# Mutating an antibody Fv against a DUF861 protein

The target is a DUF861 domain-containing protein from Alphaproteobacteria. Its site consists of strands bearing aromatic, aliphatic and charged side chains, together with neighbouring loops and the C-terminus.

Target sequence: MTETRLDYERDGTTYVGEWAADVGAWRVHYDEWEFCHVLEGVCELTPDGGAPQRYTAGDSFVIEPGFSGVWRVVEPMRKRFVVRIG

Starting Fv: VH: QVQLVQSGGEVKKPGASVKVSCKASGYLSTSVSISWVRQAPGQGLEWMGWIRVRNGETNYEQKFQGRVTMTTDTSTGTAYMELRSLTSDDTAVYYCARTVDIESPHLLPFGMDVWGQGTTVTVSS VL: DIQLTQSPDSLAVSLGERATINCKSSQSLLDEGQKINYLAWYQQKPGQPPKLLIYWANFRRSGVPDRFSGSGSGTDFTLTISSLQAEDVAVYYCQQIYSDPYTFGGGTKVDIK

Co-folded model of the target and the binder:
Amino acid sequence: MTETRLDYERDGTTYVGEWAADVGAWRVHYDEWEFCHVLEGVCELTPDGGAPQRYTAGDSFVIEPGFSGVWRVVEPMRKRFVVRIG
Amino acid sequence: QVQLVQSGGEVKKPGASVKVSCKASGYLSTSVSISWVRQAPGQGLEWMGWIRVRNGETNYEQKFQGRVTMTTDTSTGTAYMELRSLTSDDTAVYYCARTVDIESPHLLPFGMDVWGQGTTVTVSS
Amino acid sequence: DIQLTQSPDSLAVSLGERATINCKSSQSLLDEGQKINYLAWYQQKPGQPPKLLIYWANFRRSGVPDRFSGSGSGTDFTLTISSLQAEDVAVYYCQQIYSDPYTFGGGTKVDIK
Repeated sequence: MTETRLDYERDGTTYVGEWAADVGAWRVHYDEWEFCHVLEGVCELTPDGGAPQRYTAGDSFVIEPGFSGVWRVVEPMRKRFVVRIG
Repeated sequence: QVQLVQSGGEVKKPGASVKVSCKASGYLSTSVSISWVRQAPGQGLEWMGWIRVRNGETNYEQKFQGRVTMTTDTSTGTAYMELRSLTSDDTAVYYCARTVDIESPHLLPFGMDVWGQGTTVTVSS
Repeated sequence: DIQLTQSPDSLAVSLGERATINCKSSQSLLDEGQKINYLAWYQQKPGQPPKLLIYWANFRRSGVPDRFSGSGSGTDFTLTISSLQAEDVAVYYCQQIYSDPYTFGGGTKVDIK
């Protein structure tokens, strides 16, 4: 289960909000740019052919366009995000 | 601002084809789908189908299946819709519109947020 | 296919009064996993393309005046204009994007009484 709250959008290119999820994992490919700031819980991003990258509450990270791999929620989490699609 | 600019209006005879272009300002993002929607004179909006820019996947409304082809040309930032075997019932304004279409789970599709200005296609003998 | 039925077909409202438009879906538009409804509202003025006002049933798009609001869940949805302005004269459409084909409602014409 996941939940999204969108707080702000601009020019059809920039989206800001909050996301929460229970434990789970899914394969992703990012054509977009995303900034994440973890509020609660634990996630791991595993690039194809690479090692898991683990993030916990208080961590911030960027997912660059072209990322392919696994988005895993290790402990139920909540994050702030900024997504840009252009 | 993201903008979609469509090709000019066309007059066609029954049995002909029309190909409408939809050019994005700058480039056509791989993070969107382009939908085509038509509106006959005095009528409501009719969804025709979409094309996913990142992989070219299409989904057409059943009544247009076999008559419509939607494509993109990322080098020119342009989407196209071709409708074949025109009849007078195809007289309408044809719109392109984009929807955010990303694979990550946190930004779900929310509708057609940028629309082209419309292209009038008139089919008459 | 999911059918959307809008009511009324047309509506005349005095300036400054509330306008209420309903959209009923033949199937639930609620994504139980995400807790959002895949319903959008558009405004179309004569000679113009539609303009997205509301998405996910109740989220107002940036730049849309706060007199526009959406409500409802599942199969029953409402667009409300709390204080009608002259510039709000238009046809309003709901659309579902829950499943292909992404059908529209038949439209509701809003005029000044």

All structures and binding outcomes here are computed predictions, not measurements. Binder residues carry H: (heavy) or L: (light), and target residues have no prefix. Numbering is sequential along each chain. Each mutant is compared with the parent sequence, the best design so far.

## CDR-H3 and the loops around it

Mutant 1. Is the H:V100P, H:P105V mutant predicted to be the better binder?

Result: Yes, predicted better, and it becomes the parent sequence. The pose shifts. H:Pro105 lay against Trp19 and Trp26, whereas H:Val105 meets Phe81 and Val83 and hydrogen-bonds to Thr4 through its backbone. Position 100 stays on Tyr15. Valine's branched side chain and free backbone NH may suit this site, though neither mutation is tested alone.

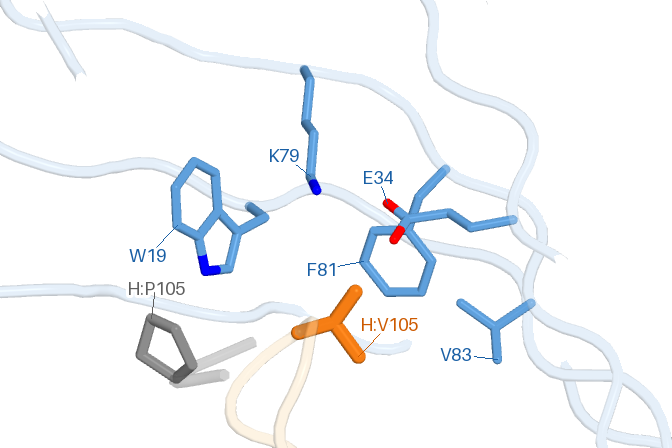
H:P105V near Trp19, Phe81 and Val83, overlaid on the new pose, with the old side chain gray, the new orange and target residues blue. These views use one predicted model apiece and draw its polar contacts as dashes; some don't hold up in repeat predictions, and the text doesn't count them.

Mutant 2. With L:G33D and L:R61K, is the binder expected to hold on as well as before?

Result: Yes, about as well in the prediction, and the parent sequence stays. Lysine keeps arginine's salt bridge to Glu9, suggesting that either positive group serves. L:Asp33 only grazes Glu3.

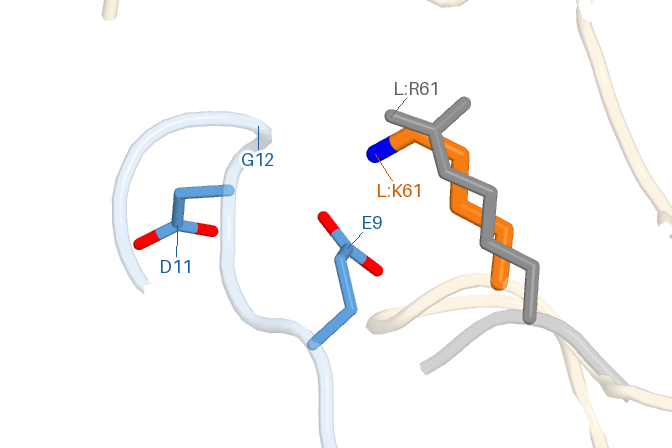
L:R61K beside Glu9, Asp11 and Gly12.

Mutant 3. Is the H:R54A, L:Q34V mutant modelled to bind more tightly?

Result: No, predicted binding is far weaker. H:Ala54 gives up a faint contact with His29, and L:Val34 brushes only Glu3, where glutamine also reached Thr2 and Thr4. Such small losses do not explain the drop.

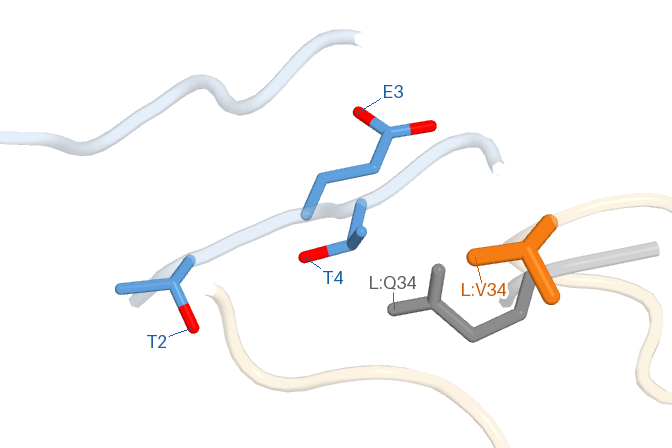
L:Q34V beside Thr2, Glu3 and Thr4.

Mutant 4. Are H:T99A, H:S104V, L:N37Q and L:R61K together favourable for predicted binding?

Result: Yes, favourable, and all four are carried forward. H:Val104 stays on Tyr30 and replaces serine's hydrogen bond to Glu32 with packing. L:Lys61 retains the Glu9 salt bridge, while H:Ala99 and L:Gln37 make no lasting contact. Elsewhere, H:Val2 gains contacts with Asp11 and Gly12. Closer packing may help, but no single mutation can take the credit.

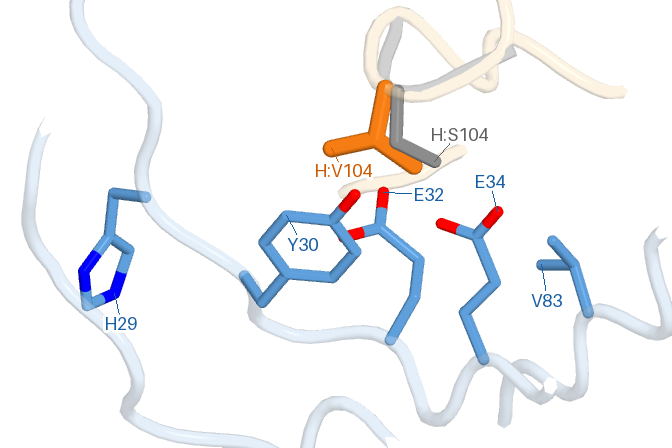
H:S104V near Tyr30, Glu32 and Glu34.

Mutant 5. Do H:V105S and H:F110H weaken predicted binding?

Result: Yes, greatly, and no reliable complex emerges. In the parent sequence, H:Val105 rests on Phe81 and Val83, and H:Phe110 on Leu6 and Tyr15. Polar replacements probably cover these hydrophobic patches poorly.

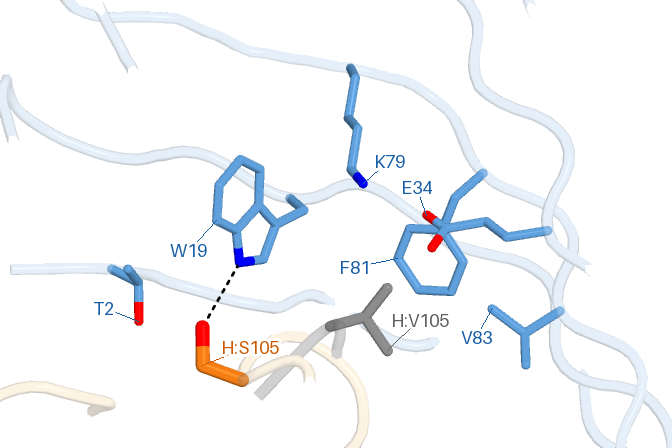
H:V105S near Trp19, Phe81 and Val83.

## The target's C-terminus and Leu6

Mutant 6. Is the H:Y27G, L:F59L mutant expected to bind less or more avidly?

Result: Far less avidly, by prediction. Glycine removes the ring that lay against Gly86, and L:Leu59 loses a marginal contact with Leu6. The salt bridge from H:Arg54 to Glu32 also disappears. Glycine's flexibility may additionally loosen CDR-H1.

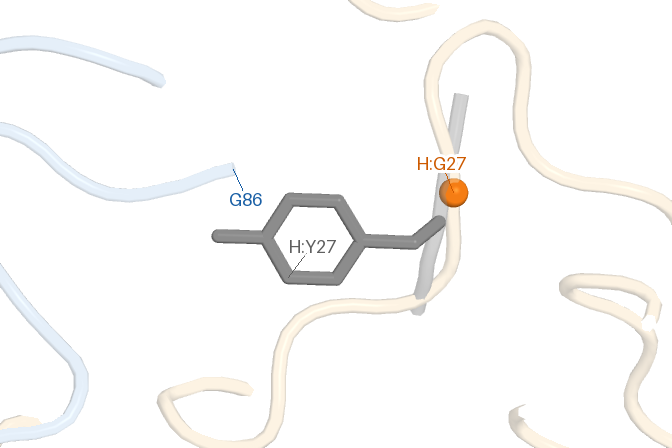
H:Y27G beside Gly86.

Mutant 7. Do H:S29Y and L:Y55F make a better predicted binder?

Result: No, predicted far worse. H:Tyr29 now leans on Gly86, and L:Phe55 keeps the Leu6 contact, so the mutated positions offer little explanation. However, H:Val2 leaves Asp11 and Gly12, and H:Ser31 loses its hydrogen bond to Glu32, possibly because the added bulk displaces neighbours.

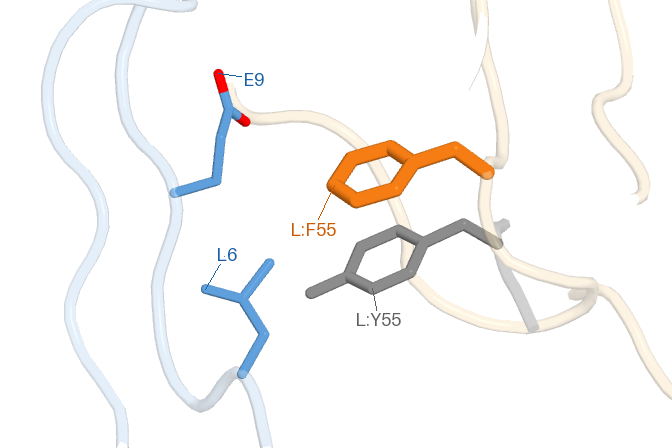
L:Y55F beside Leu6 and Glu9.

## CDR-H3 across the aromatic strands

Mutant 8. With H:R98K and H:I102A, does the modelled binder still hold on as well?

Result: No, its predicted hold is far poorer, with no dependable pose. H:Arg98 had hydrogen-bonded to Tyr15 and the Gly12 backbone, while H:Ile102 spanned Tyr15, Val83 and Ile85. Lysine lacks arginine's forked donor group and alanine lacks isoleucine's reach, so either could be responsible.

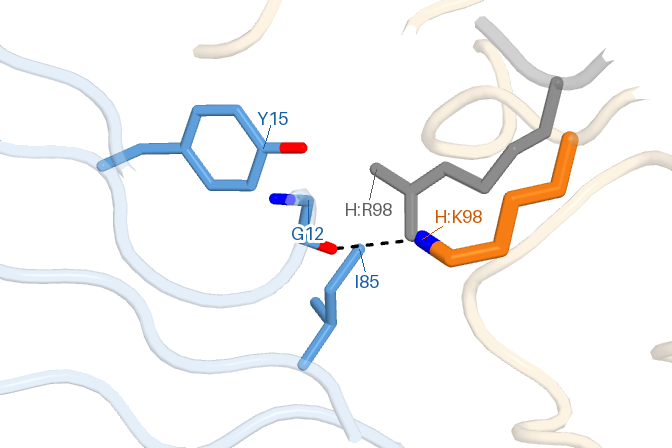
H:R98K near Gly12, Tyr15 and Ile85.

Mutant 9. Is tighter binding predicted for H:L107T with H:F110Y?

Result: No, computed binding is far weaker, and the binder's placement is uncertain. Both original residues touch Leu6, and H:Phe110 also meets Tyr15. Each mutation adds a hydroxyl, which may be costly to bury without a partner.

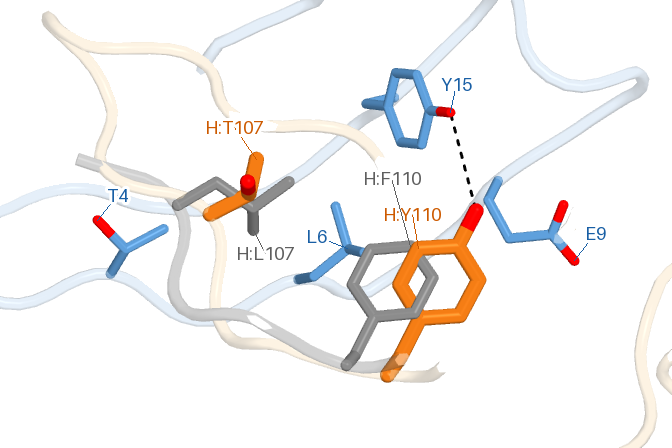
H:F110Y and H:L107T near Thr4, Leu6 and Tyr15.

Mutant 10. Is H:V104F with H:H106N expected to favour binding?

Result: No, it is predicted to be strongly unfavourable. H:Phe104 leaves Glu32 and contacts Trp19, Val28, Tyr30 and Trp71. H:Asn106 merely skims Thr2 and Thr4, whereas histidine lay against Trp19 and Trp26 and hydrogen-bonded to Trp19 and Thr4. The new aromatic packing either fits badly or fails to repay that loss.

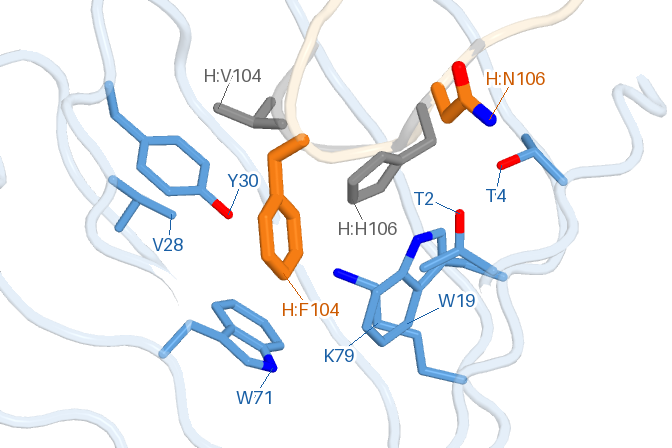
H:V104F and H:H106N near Thr4, Trp19, Tyr30 and Trp71.

Mutant 11. Do H:T30R, H:V104S, H:V105D and H:L107D weaken modelled binding?

Result: Yes, severely. In a shifted pose, H:Arg30 forms a salt bridge with Asp31 and H:Ser104 hydrogen-bonds to Glu32. H:Asp105 pairs with Lys79 but leaves Phe81 and Val83 and sits near the like-charged Glu34. H:Asp107 loses Leu6. The new ion pairs apparently cannot offset repulsion and lost hydrophobic contact.

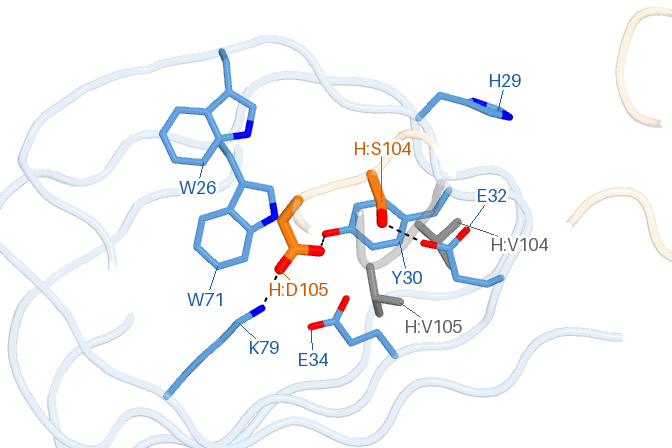
H:V105D and H:V104S near Glu32, Glu34 and Lys79, with the old binder overlaid on the new pose.

Mutant 12. Is the H:L107V, L:Q34T mutant predicted to bind less or more avidly?

Result: Much less avidly, as modelled. H:Val107 scarcely reaches Leu6, and L:Thr34 loses glutamine's hydrogen bond to the Thr2 backbone. H:His106 also stops packing against Trp19 and Trp26. Both replacements are shorter but chemically similar, suggesting that reach matters.

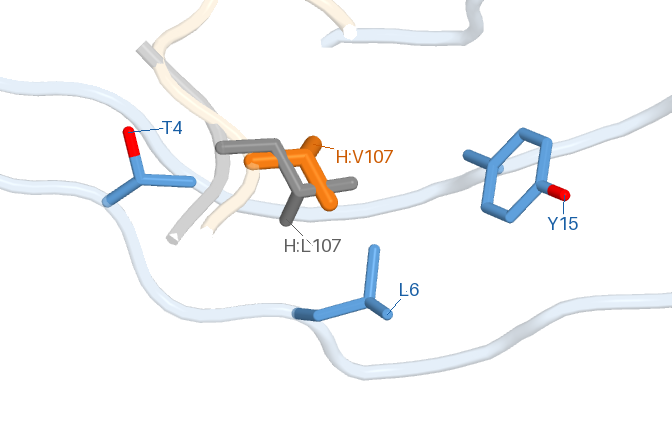
H:L107V near Thr4, Leu6 and Tyr15.

## CDR-H3 and the light chain around Glu9

Mutant 13. Is the H:P100L, H:F110I, H:D113W, L:S62K mutant the better predicted binder?

Result: No, predicted far worse, and it has no trustworthy pose. All three heavy-chain positions had contacted Tyr15, H:Asp113 through a hydrogen bond, while L:Ser62 hydrogen-bonded to Glu9. The replacements probably disrupt these close fits, although their effects cannot be separated.

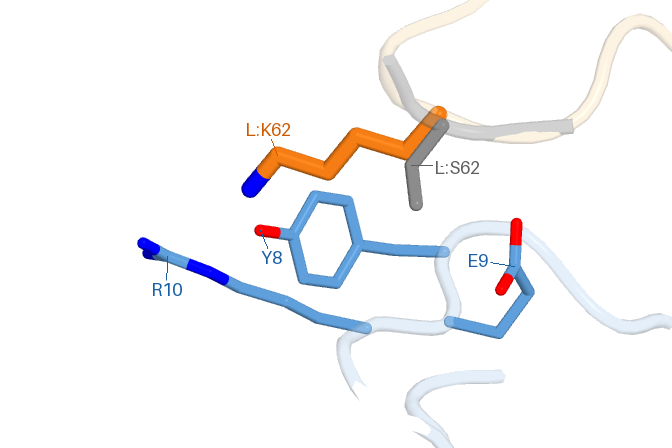
L:S62K near Tyr8, Glu9 and Arg10, overlaid on the parent sequence's pose.

Mutant 14. With H:E103Q, H:V104S, H:V105P and L:P101R, is the binder expected to hold on as well?

Result: No, it is predicted to hold on far less well. H:Gln103 gains contacts with His29 and Glu32, H:Ser104 hydrogen-bonds to Tyr30, Glu32 and Glu34, and L:Arg101 stays off the target. H:Pro105 exchanges Phe81, Val83 and the Thr4 bond for Trp19, Trp26 and Trp71. Extra hydrogen bonds seem a poor substitute for the two valines.

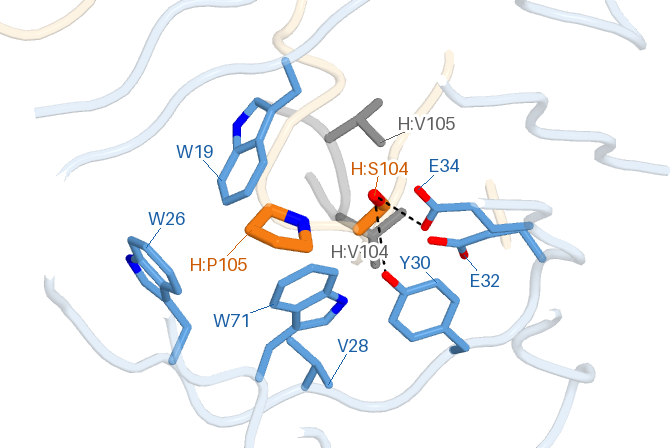
H:V105P and H:V104S near Trp19, Trp26, Tyr30 and Glu34.

Mutant 15. Do L:Y55R and L:S62I give tighter computed binding?

Result: No, predicted binding is far weaker. L:Arg55 trades tyrosine's packing against Leu6 for a Glu9 salt bridge. L:Ile62 keeps its backbone bond to Glu9 but lacks the hydroxyl for serine's other hydrogen bonds. Added charge apparently does not compensate for these losses.

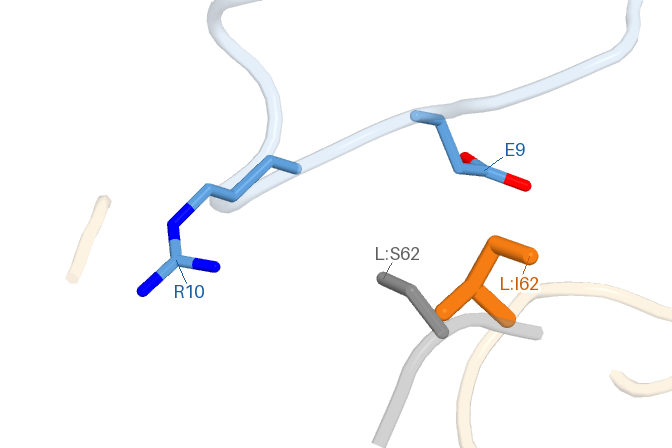
L:S62I beside Glu9 and Arg10.

## CDR-H1 and the acidic loop

Mutant 16. Are H:T30K and L:G33D favourable for modelled binding?

Result: Yes, favourable, and both enter the parent sequence. H:Lys30 still lies against Asp31 but loses threonine's hydrogen bond, and L:Asp33 makes no stable contact. L:Tyr55 gains Glu9, while H:Val2 leaves Asp11 and Gly12. The contacts do not explain the gain, though lysine may feel a general attraction to the acidic loop.

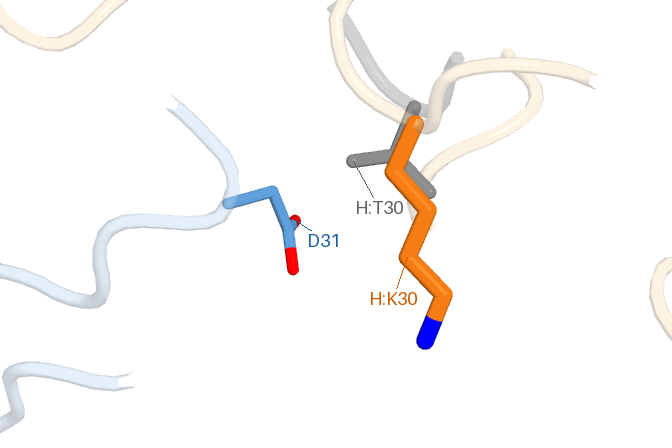
H:T30K beside Asp31.

Mutant 17. Are H:K30H and H:I102K predicted to weaken binding?

Result: Yes, greatly, leaving no well-defined complex. H:Lys30 had touched Asp31, and H:Ile102 had nestled among Tyr15, Glu32, Val83 and Ile85. A charge at position 102 probably suits that largely nonpolar setting poorly, even with Glu32 nearby.

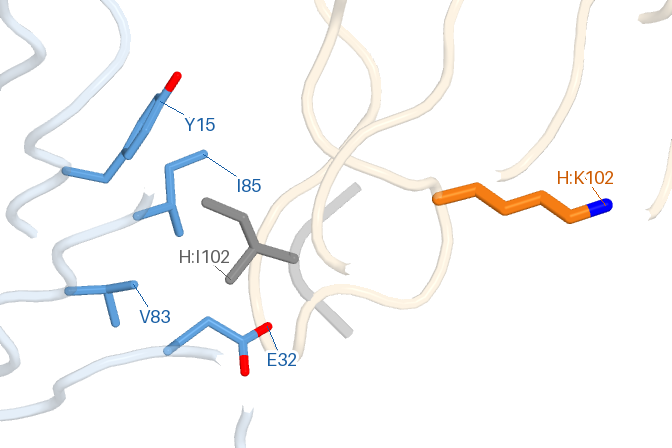
H:I102K near Tyr15, Glu32, Val83 and Ile85, overlaid on the parent sequence's pose.

Mutant 18. Is the H:K30H, L:D33R mutant expected to bind less or more avidly?

Result: Less avidly, by prediction. H:His30 stays on Asp31 and adds a backbone hydrogen bond, while L:Arg33 reaches Met1, so the contacts do not account for the decline. Mutant 17 shares H:K30H and falls further, pointing to H:I102K as an additional burden there.

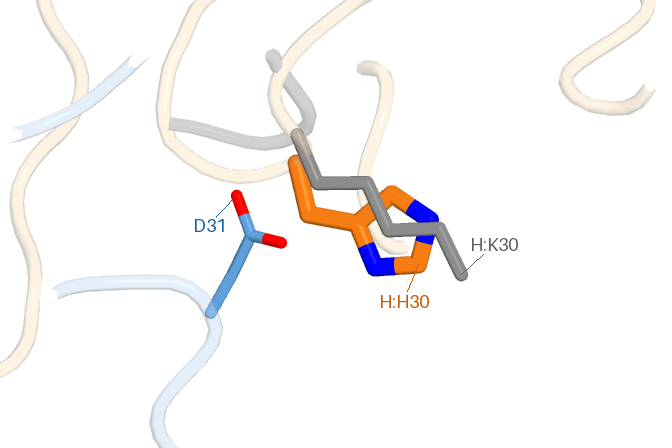
H:K30H beside Asp31.

## The whole interface

The best design is mutant 16, predicted to bind far better than the start, with a confidently modelled interface. It carries H:T30K, H:T99A, H:V100P, H:S104V, H:P105V, L:G33D, L:N37Q and L:R61K.

Final Fv: VH: QVQLVQSGGEVKKPGASVKVSCKASGYLSKSVSISWVRQAPGQGLEWMGWIRVRNGETNYEQKFQGRVTMTTDTSTGTAYMELRSLTSDDTAVYYCARAPDIEVVHLLPFGMDVWGQGTTVTVSS VL: DIQLTQSPDSLAVSLGERATINCKSSQSLLDEDQKIQYLAWYQQKPGQPPKLLIYWANFRKSGVPDRFSGSGSGTDFTLTISSLQAEDVAVYYCQQIYSDPYTFGGGTKVDIK

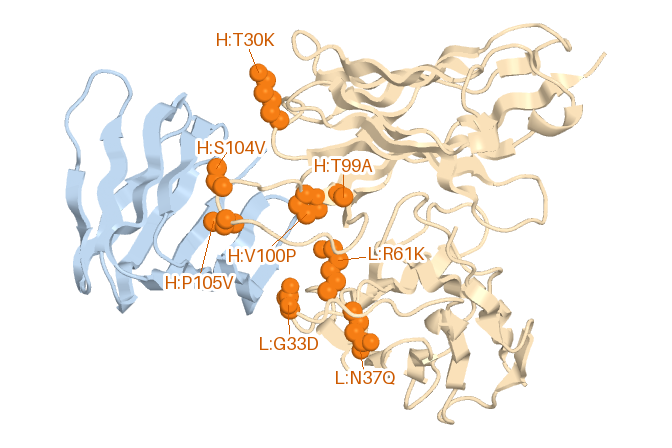
The whole final complex, with the target pale blue, the binder pale orange and side chains that differ from the start as orange spheres.

The predictions favour a largely hydrophobic CDR-H3. H:Ile102 covers Tyr15, Val83 and Ile85, compact H:Val104 meets Tyr30, and H:Val105 meets Phe81 and Val83. H:Leu107 and H:Phe110 share Leu6 and Tyr15, and H:His106 sets its polar ring against Trp19 and Trp26. Tyr15 also takes packing from H:Pro100 and hydrogen bonds from H:Arg98 and H:Asp113.

At the edges, they favour aromatic H:Tyr27 on Gly86 and L:Tyr55 on Leu6, H:Lys30 and H:Arg54 near the acidic loop, and L:Gln34 reaching Thr2. Glu9 is served by a positive residue at L:61 and the small hydroxyl side chain of L:Ser62.

Because mutations come in groups, these individual preferences remain inferences. Taken together, the predictions argue against shortening the hydrophobic core residues, adding hydroxyls or charges to them, or giving up their packing for extra salt bridges and hydrogen bonds.